# Side-chain swaps in a minibinder against a Bacteroidota biotin/lipoyl-containing protein

The binder covers a surface of strands and loops on a biotin/lipoyl-containing protein from Bacteroidota, where methionines and prolines lie among charged side chains. It is an 85-residue helical minibinder that meets this surface mainly through its second and third helices. All structures and outcomes here come from computing and comparing models, not from measurement.

Target sequence: MVLSDNYDLLVERLGLSVNVEAATNEVTAPMPGLILEVLVEVGQEVTGGTPLLVLEAMKMENVLKADGEGTVKAIRVSKGDAVDKRQLLIEME

Starting design: QNRSSSELSRRYKKRLFMRALSRIIPGLSERQQRQIIRAFEDFMESGYEPEDFKNWLYLFFRNNGIDDYWLLRRIIRIFERFFAR

Predicted complex (target, then binder):
């Protein structure tokens, strides 16, 4: 079965794209980690690739970036917060 | 064997994974390869689940503009042969 194709199958197995593709209004944590920086403010307009926050995980700083255009509606985390996989970090509108 | 054999087993698995990675990722820089190895090492030594490393790898590919999902899938399948089972 090719169902959707290799991309769709691999993305489903990773678990990430379920949230990324379906909820452009929500930015969630892709893995557990520590919020090192929040790089945006409520009301800020962003485009795809705009850095949103820095998550420390795997002993590396991982920049989480906007997937597309939007405006920051709410920020649910602060510098120093430990977050779990799939935890809501930023709401977009 | 002796008390270092568990450490040697982890380093052996790391070496196998890194060797497989270097054979299938000619488009990735040496720095990118080291970043993947470092993340893998932390996965091995911390409380992360295998899925967390796979999610990290996806993020890494995307953030570095690596659109080759065939390569990502191949890395994941090799990883799962050693660690997700």
């Amino acid at each position: 079965m090719v169902l959707s194709d290799n991309y769709d199958l691999l993305v489903e197995r990773l678990g990430l794209s379920v949230n990324v593709e379906a909820a452009t209004n929500e930015v969630t944590a892709p893995m557990p980690g520590l919020i090192l920086e929040v790089l945006v403010e409520v009301g800020q307009e962003v485009t795809g690739g705009t850095p949103l926050l820095v998550l420390e995980a795997m002993k590396m700083e991982n920049v989480l970036k906007a997937d597309g255009e939007g405006t920051v509606k709410a920020i649910r985390v602060s510098k120093g917060d430990a977050v779990d996989k799939r935890q809501l970090l930023i709401e977009m509108e | 064997q002796n008390r270092s054999s568990s450490e040697l087993s982890r380093r052996y698995k790391k070496r196998l994974f890194m060797r497989a990675l270097s054979r299938i990722i000619p488009g990735l820089s040496e720095r990118q390869q080291r970043q993947i190895i470092r993340a893998f090492e932390d996965f091995m030594e911390s409380g992360y689940e295998p899925e967390d490393f796979k999610n990290w790898l996806y993020l890494f590919f995307r953030n570095n503009g690596i659109d080759d999902y065939w390569l990502l899938r191949r890395i994941i399948r090799i990883f799962e042969r050693f660690f997700a089972r």

Each variant is compared with the baseline, the best design up to that point. Residues belong to the binder unless marked as the target's.

## D52Q

With D52Q, in helix 3, predicted binding is far weaker. The aspartate rests against target P32 and forms a salt bridge with target K85, whereas the variant cannot be placed reliably on the target. Glutamine is longer and neutral, so the lost charge pairing is a plausible cause.

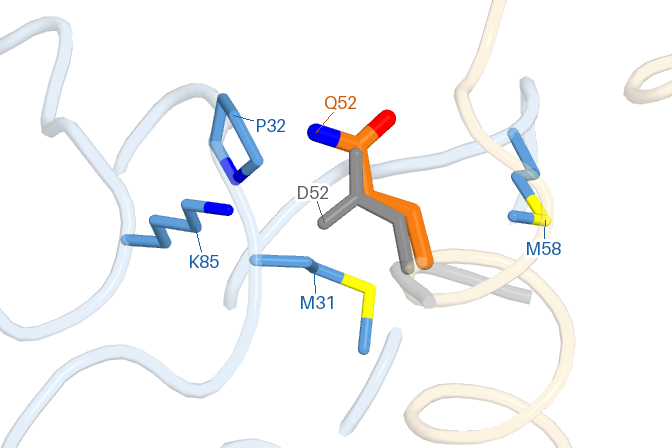
D52Q near target P32 and K85, with the old side chain in gray, the new one in orange and target residues in blue. Only one of the repeated predictions is pictured each time, with dashes for its possible hydrogen bonds; some don't hold up in repeat predictions, and the text doesn't count them.

## D52M and E80Q

Combining D52M with E80Q sends computed binding sharply down, and no dependable pose emerges. Methionine cannot replace the salt bridge to target K85. E80, in helix 4, has no lasting target contact, so suspicion falls on position 52, although the pair does not isolate it.

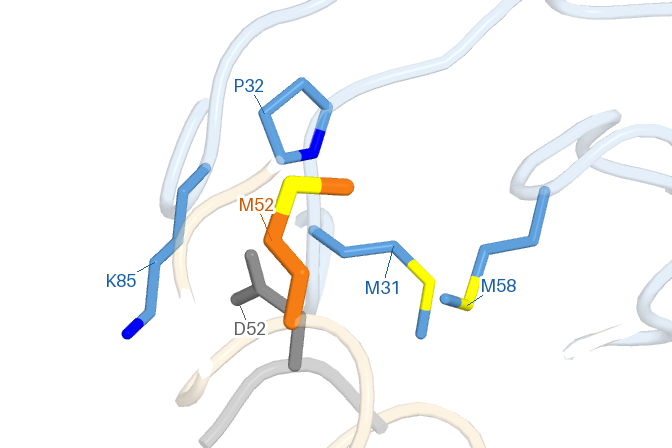
D52M beside target M31, P32, M58 and K85.

## L59F

The L59F variant is predicted to bind more weakly. In helix 3, leucine touches target L64, and phenylalanine also reaches target V18, P30 and M31. W56 gains a hydrogen bond to the backbone of target A57, but A39 and F43 lose touch with target M58. The larger ring may win its contacts at the expense of helix 2.

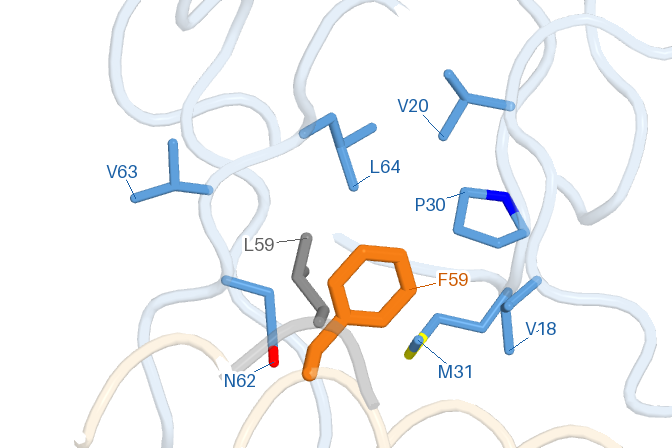
L59F among target V18, P30, M31 and L64.

## N63H

N63H is predicted to be harmful. This helix 3 asparagine forms a hydrogen bond to the backbone of target V63, while histidine instead leans on target K65. The small amide probably suits the strand's backbone better than a ring does.

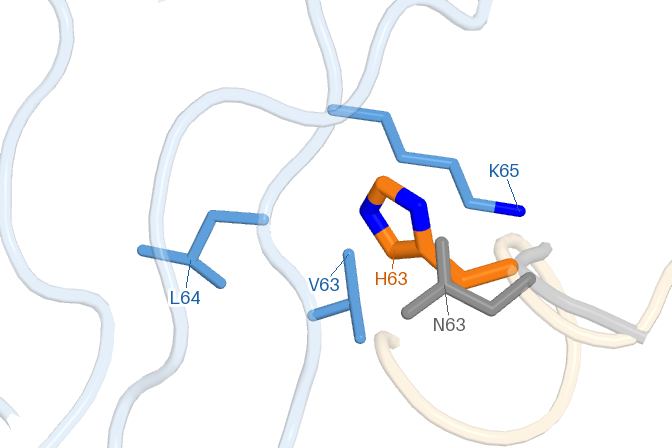
N63H alongside target V63, L64 and K65.

## S5M

Computed binding goes up with S5M, which joins the baseline. Neither side chain at this helix 1 position keeps contact with the target. Elsewhere, N55 settles against target P30, while R73 and I76 leave target L10 and L14. These contacts do not explain the gain.

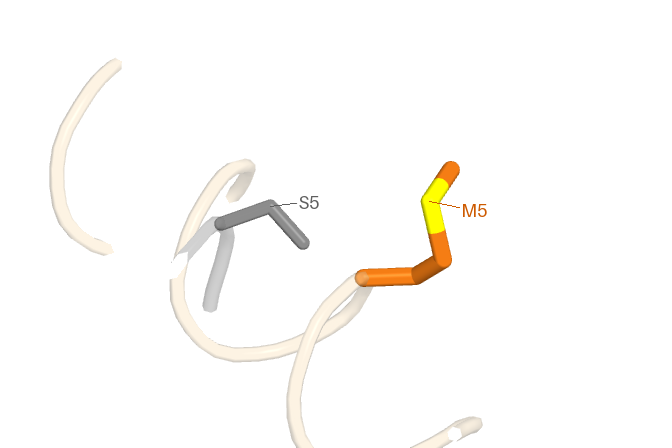
S5M, with the old binder laid onto the new pose and no target residue near enough to draw.

## F43L and Y48M

Together, F43L and Y48M make predicted binding much weaker. F43, in helix 2, and Y48, in the following loop, both lie against target M58. Y48 also hydrogen-bonds to that residue's backbone and touches target P32. The variant has no reliable placement, perhaps because this aromatic enclosure is gone, but neither swap can be singled out.

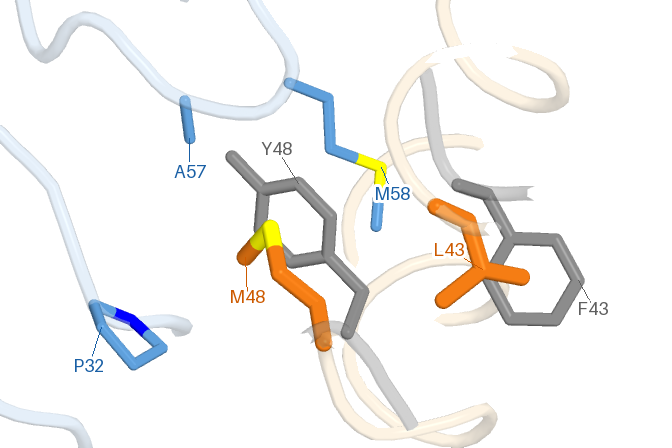
F43L and Y48M around target P32, A57 and M58.

## Y69F

Y69F is predicted to be harmless, but brings no clear gain and is not kept. In the baseline, this helix 4 tyrosine has no persistent partner, while phenylalanine touches target N6. Neither the hydroxyl nor the new contact seems to matter much.

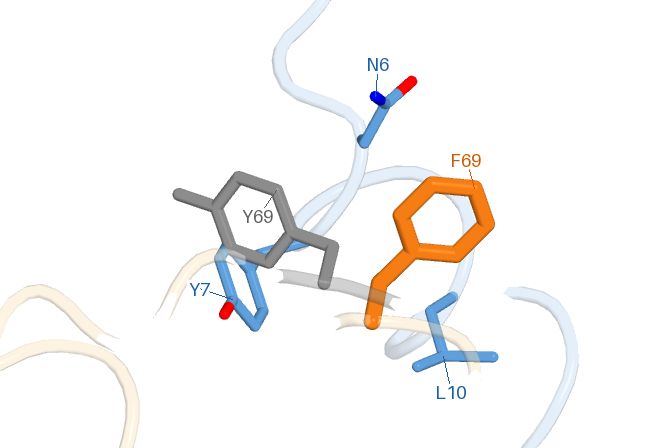
Y69F near target N6, Y7 and L10.

## D52F

Computed binding falls steeply with D52F. The baseline aspartate touches target M31 and forms its salt bridge with target K85; with phenylalanine, the pose becomes uncertain. A large nonpolar surface appears to be no substitute for the charge.

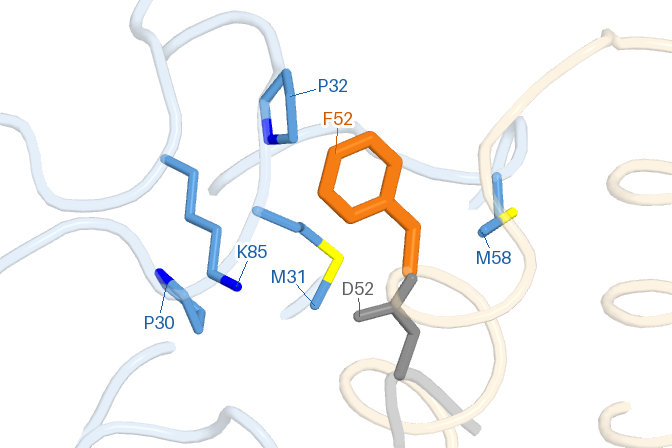
D52F beside target M31, P32 and K85.

## D42E

D42E leaves predicted binding about the same, and the baseline stands. Both acids reach from helix 2 to target M58 and K59. The salt bridge to target K59 disappears, as does the packing of N55 against target P30, which suggests that neither is critical here.

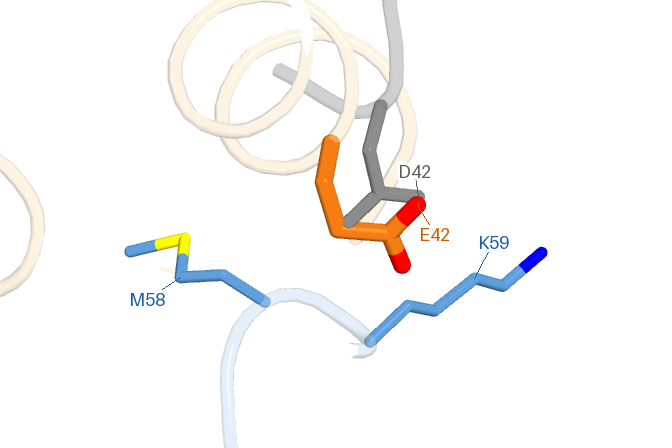
D42E next to target M58 and K59.

## D52A

D52A is predicted to be very harmful. Alanine removes the carboxylate that pairs with target K85 beside target M31, and no trustworthy pose remains. Since small, large and polar neutral replacements all fare badly, lost charge is a likelier explanation than crowding.

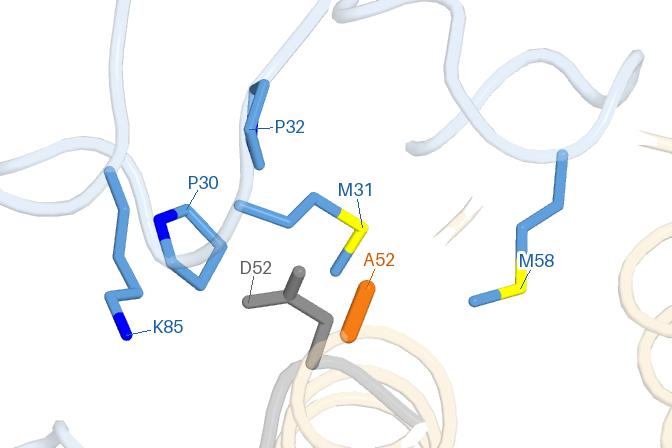
D52A near target M31, P32 and K85.

## D42E and R62K

Pairing D42E with R62K makes little difference to computed binding, so neither is retained. E42 again touches target M58 and K59 without the salt bridge. In helix 3, K62 pairs with target D67, whereas R62 has no regular partner in this baseline. The new bridge brings no evident benefit.

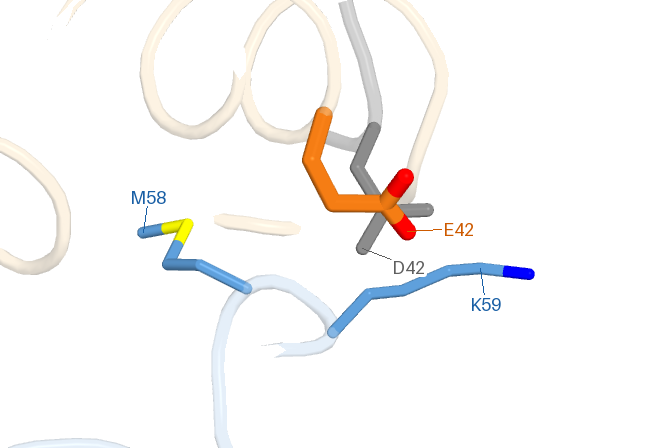
The D42E swap of this pair, with target M58 and K59.

## R38Y and K54R

With R38Y and K54R, predicted binding is essentially unchanged, and the baseline stays. Tyrosine in helix 2 lies against target M60 as arginine does, so either side chain seems to supply enough nonpolar surface. Position 54, in helix 3, has no sustained contact before or after.

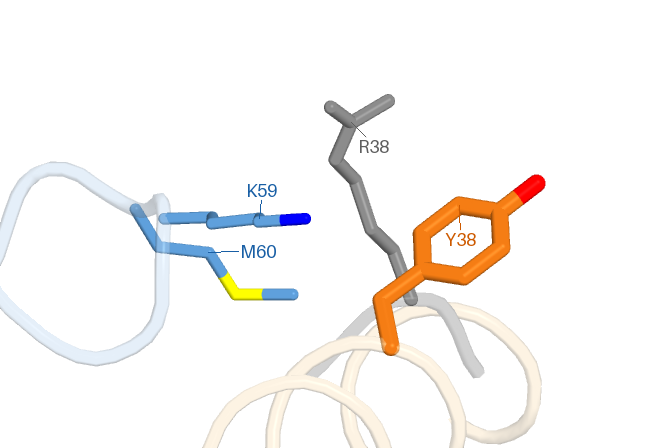
R38Y beside target K59 and M60.

## A39S and W56F

The variant carrying A39S and W56F is predicted to bind more tightly and becomes the baseline. In helix 2, alanine simply touches target M58, while serine hydrogen-bonds to its backbone. In helix 3, phenylalanine keeps tryptophan's contacts with target M31, M58 and M60 but gives up a hydrogen bond to target N62.

R38, F53 and F60 now reach target K59, M58 and M60, respectively, although F43 loses target M58. The smaller ring may let its neighbours close in, and the hydroxyl may anchor the target loop, but the two effects cannot be separated.

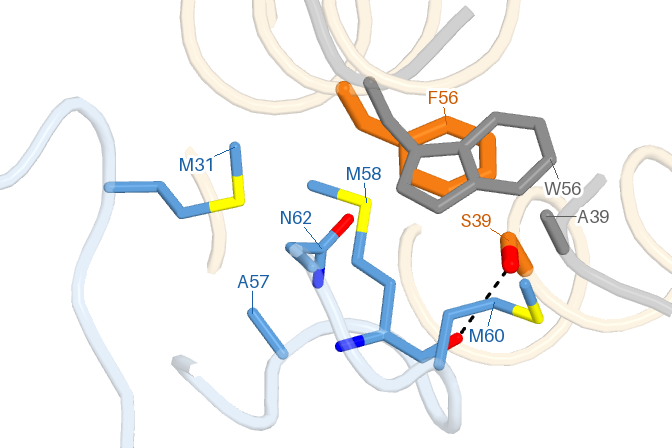
A39S and W56F among target M31, M58, M60 and N62.

## R62D

Predicted binding is stronger with R62D, which is carried forward. In the current baseline, arginine forms a salt bridge with target D67; aspartate pairs with target K65 instead. The pose shifts, and F43 regains target M58. Reversing the charge may seat the binder better by changing its partner.

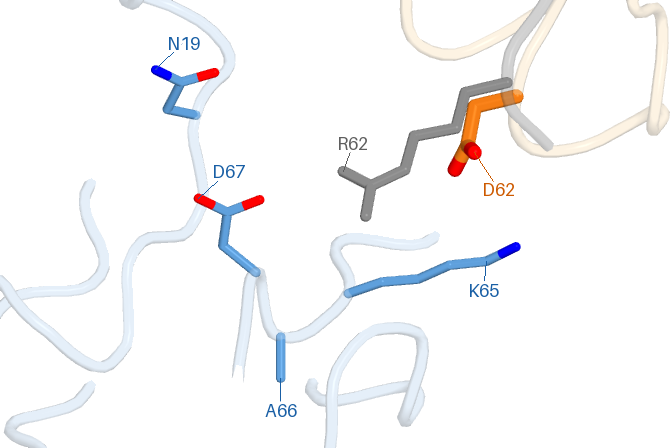
R62D near target K65 and D67.

## D42E and F60L

Computed binding goes down when D42E is joined by F60L. Position 42 keeps its contacts with target M58 and K59, but leucine in helix 3 loses the ring's hold on target M60. D42E alone is neutral on an earlier baseline, making F60L the likelier cause.

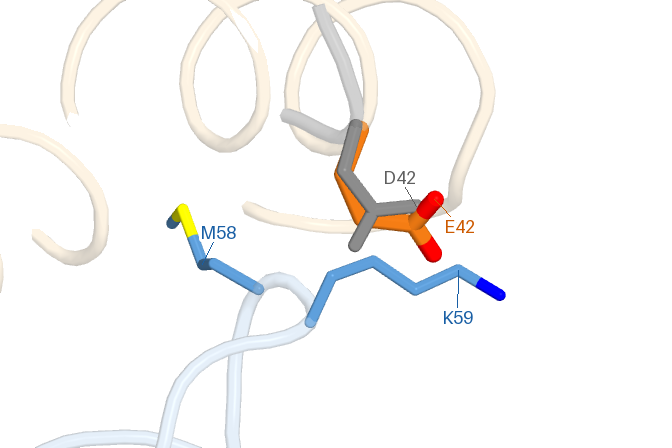
D42E, from the variant with F60L, beside target M58 and K59.

## D42E and F60V

With D42E and F60V, the binder is predicted to bind far more weakly. E42 still touches target M58 and K59, while valine makes no lasting contact. S39 loses its hydrogen bond to target M58, R38 moves from target K59 to target M60, and F56 gains target N62. Only position 60 differs from the preceding variant, suggesting that short, branched valine fills the ring's space even less well than leucine.

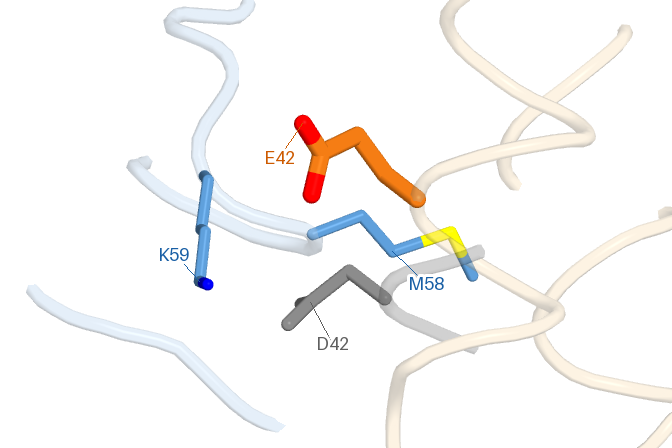
D42E, from the variant with F60V, beside target M58 and K59.

## F43G

F43G greatly weakens predicted binding. Phenylalanine rests against target M58, which glycine only grazes. The pose shifts, R38 leaves target K59, and Y48 moves its hydrogen bond from the backbone of target M58 to that of target P32 while meeting target A57. Lost packing probably contributes, and glycine may also loosen helix 2.

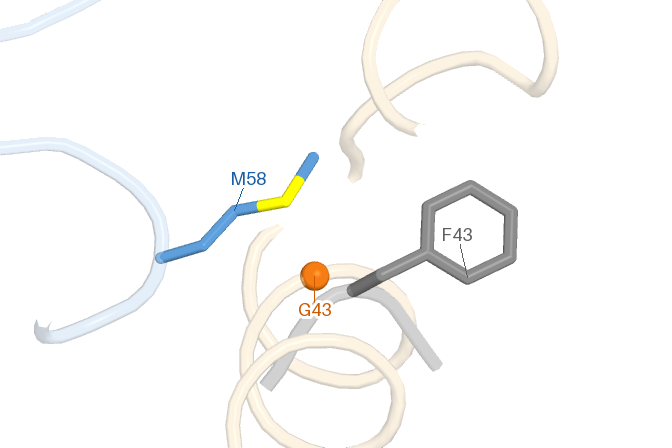
F43G next to target M58.

## The design with S5M, A39S, W56F and R62D

The best design carries these four swaps. Its predicted binding is far stronger than that of the starting design, and its interface is modelled with confidence.

Final design: QNRSMSELSRRYKKRLFMRALSRIIPGLSERQQRQIIRSFEDFMESGYEPEDFKNFLYLFFDNNGIDDYWLLRRIIRIFERFFAR

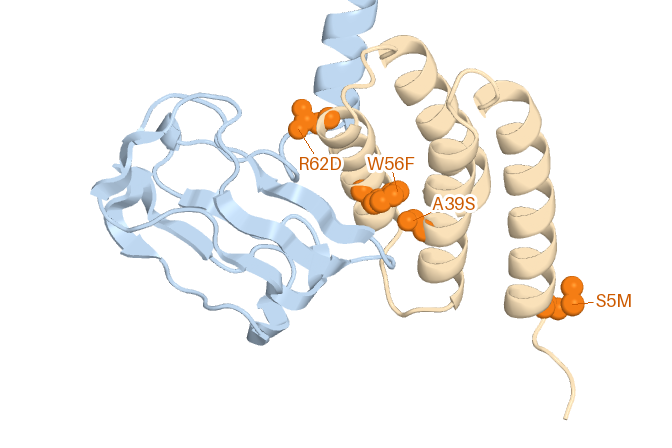
The final complex, with the target in pale blue, the binder in pale orange and side chains that differ from the start as orange spheres.

## What this target wants from a binder

The predictions favor aromatic side chains around the target's methionines: F43, Y48 and F53 at target M58, F60 at target M60, and F56 against both and target M31. Bulk alone is not rewarded, since leucine does better than phenylalanine at 59, and F56 with S39 does better than W56 with A39.

Around this core, they favor short polar side chains. Aspartate at 52 faces target K85, aspartate at 62 faces target K65, and S39 and N63 hydrogen-bond to the target backbone. Positions 38, 42, 54 and 69 tolerate the swaps tried, and methionine at 5 is favored for no evident reason.

For predicted binding, the changes to avoid are neutralizing D52, stripping out the rings at 43, 48 and 60 (48 is tested only together with 43), and introducing rings at 59 or 63.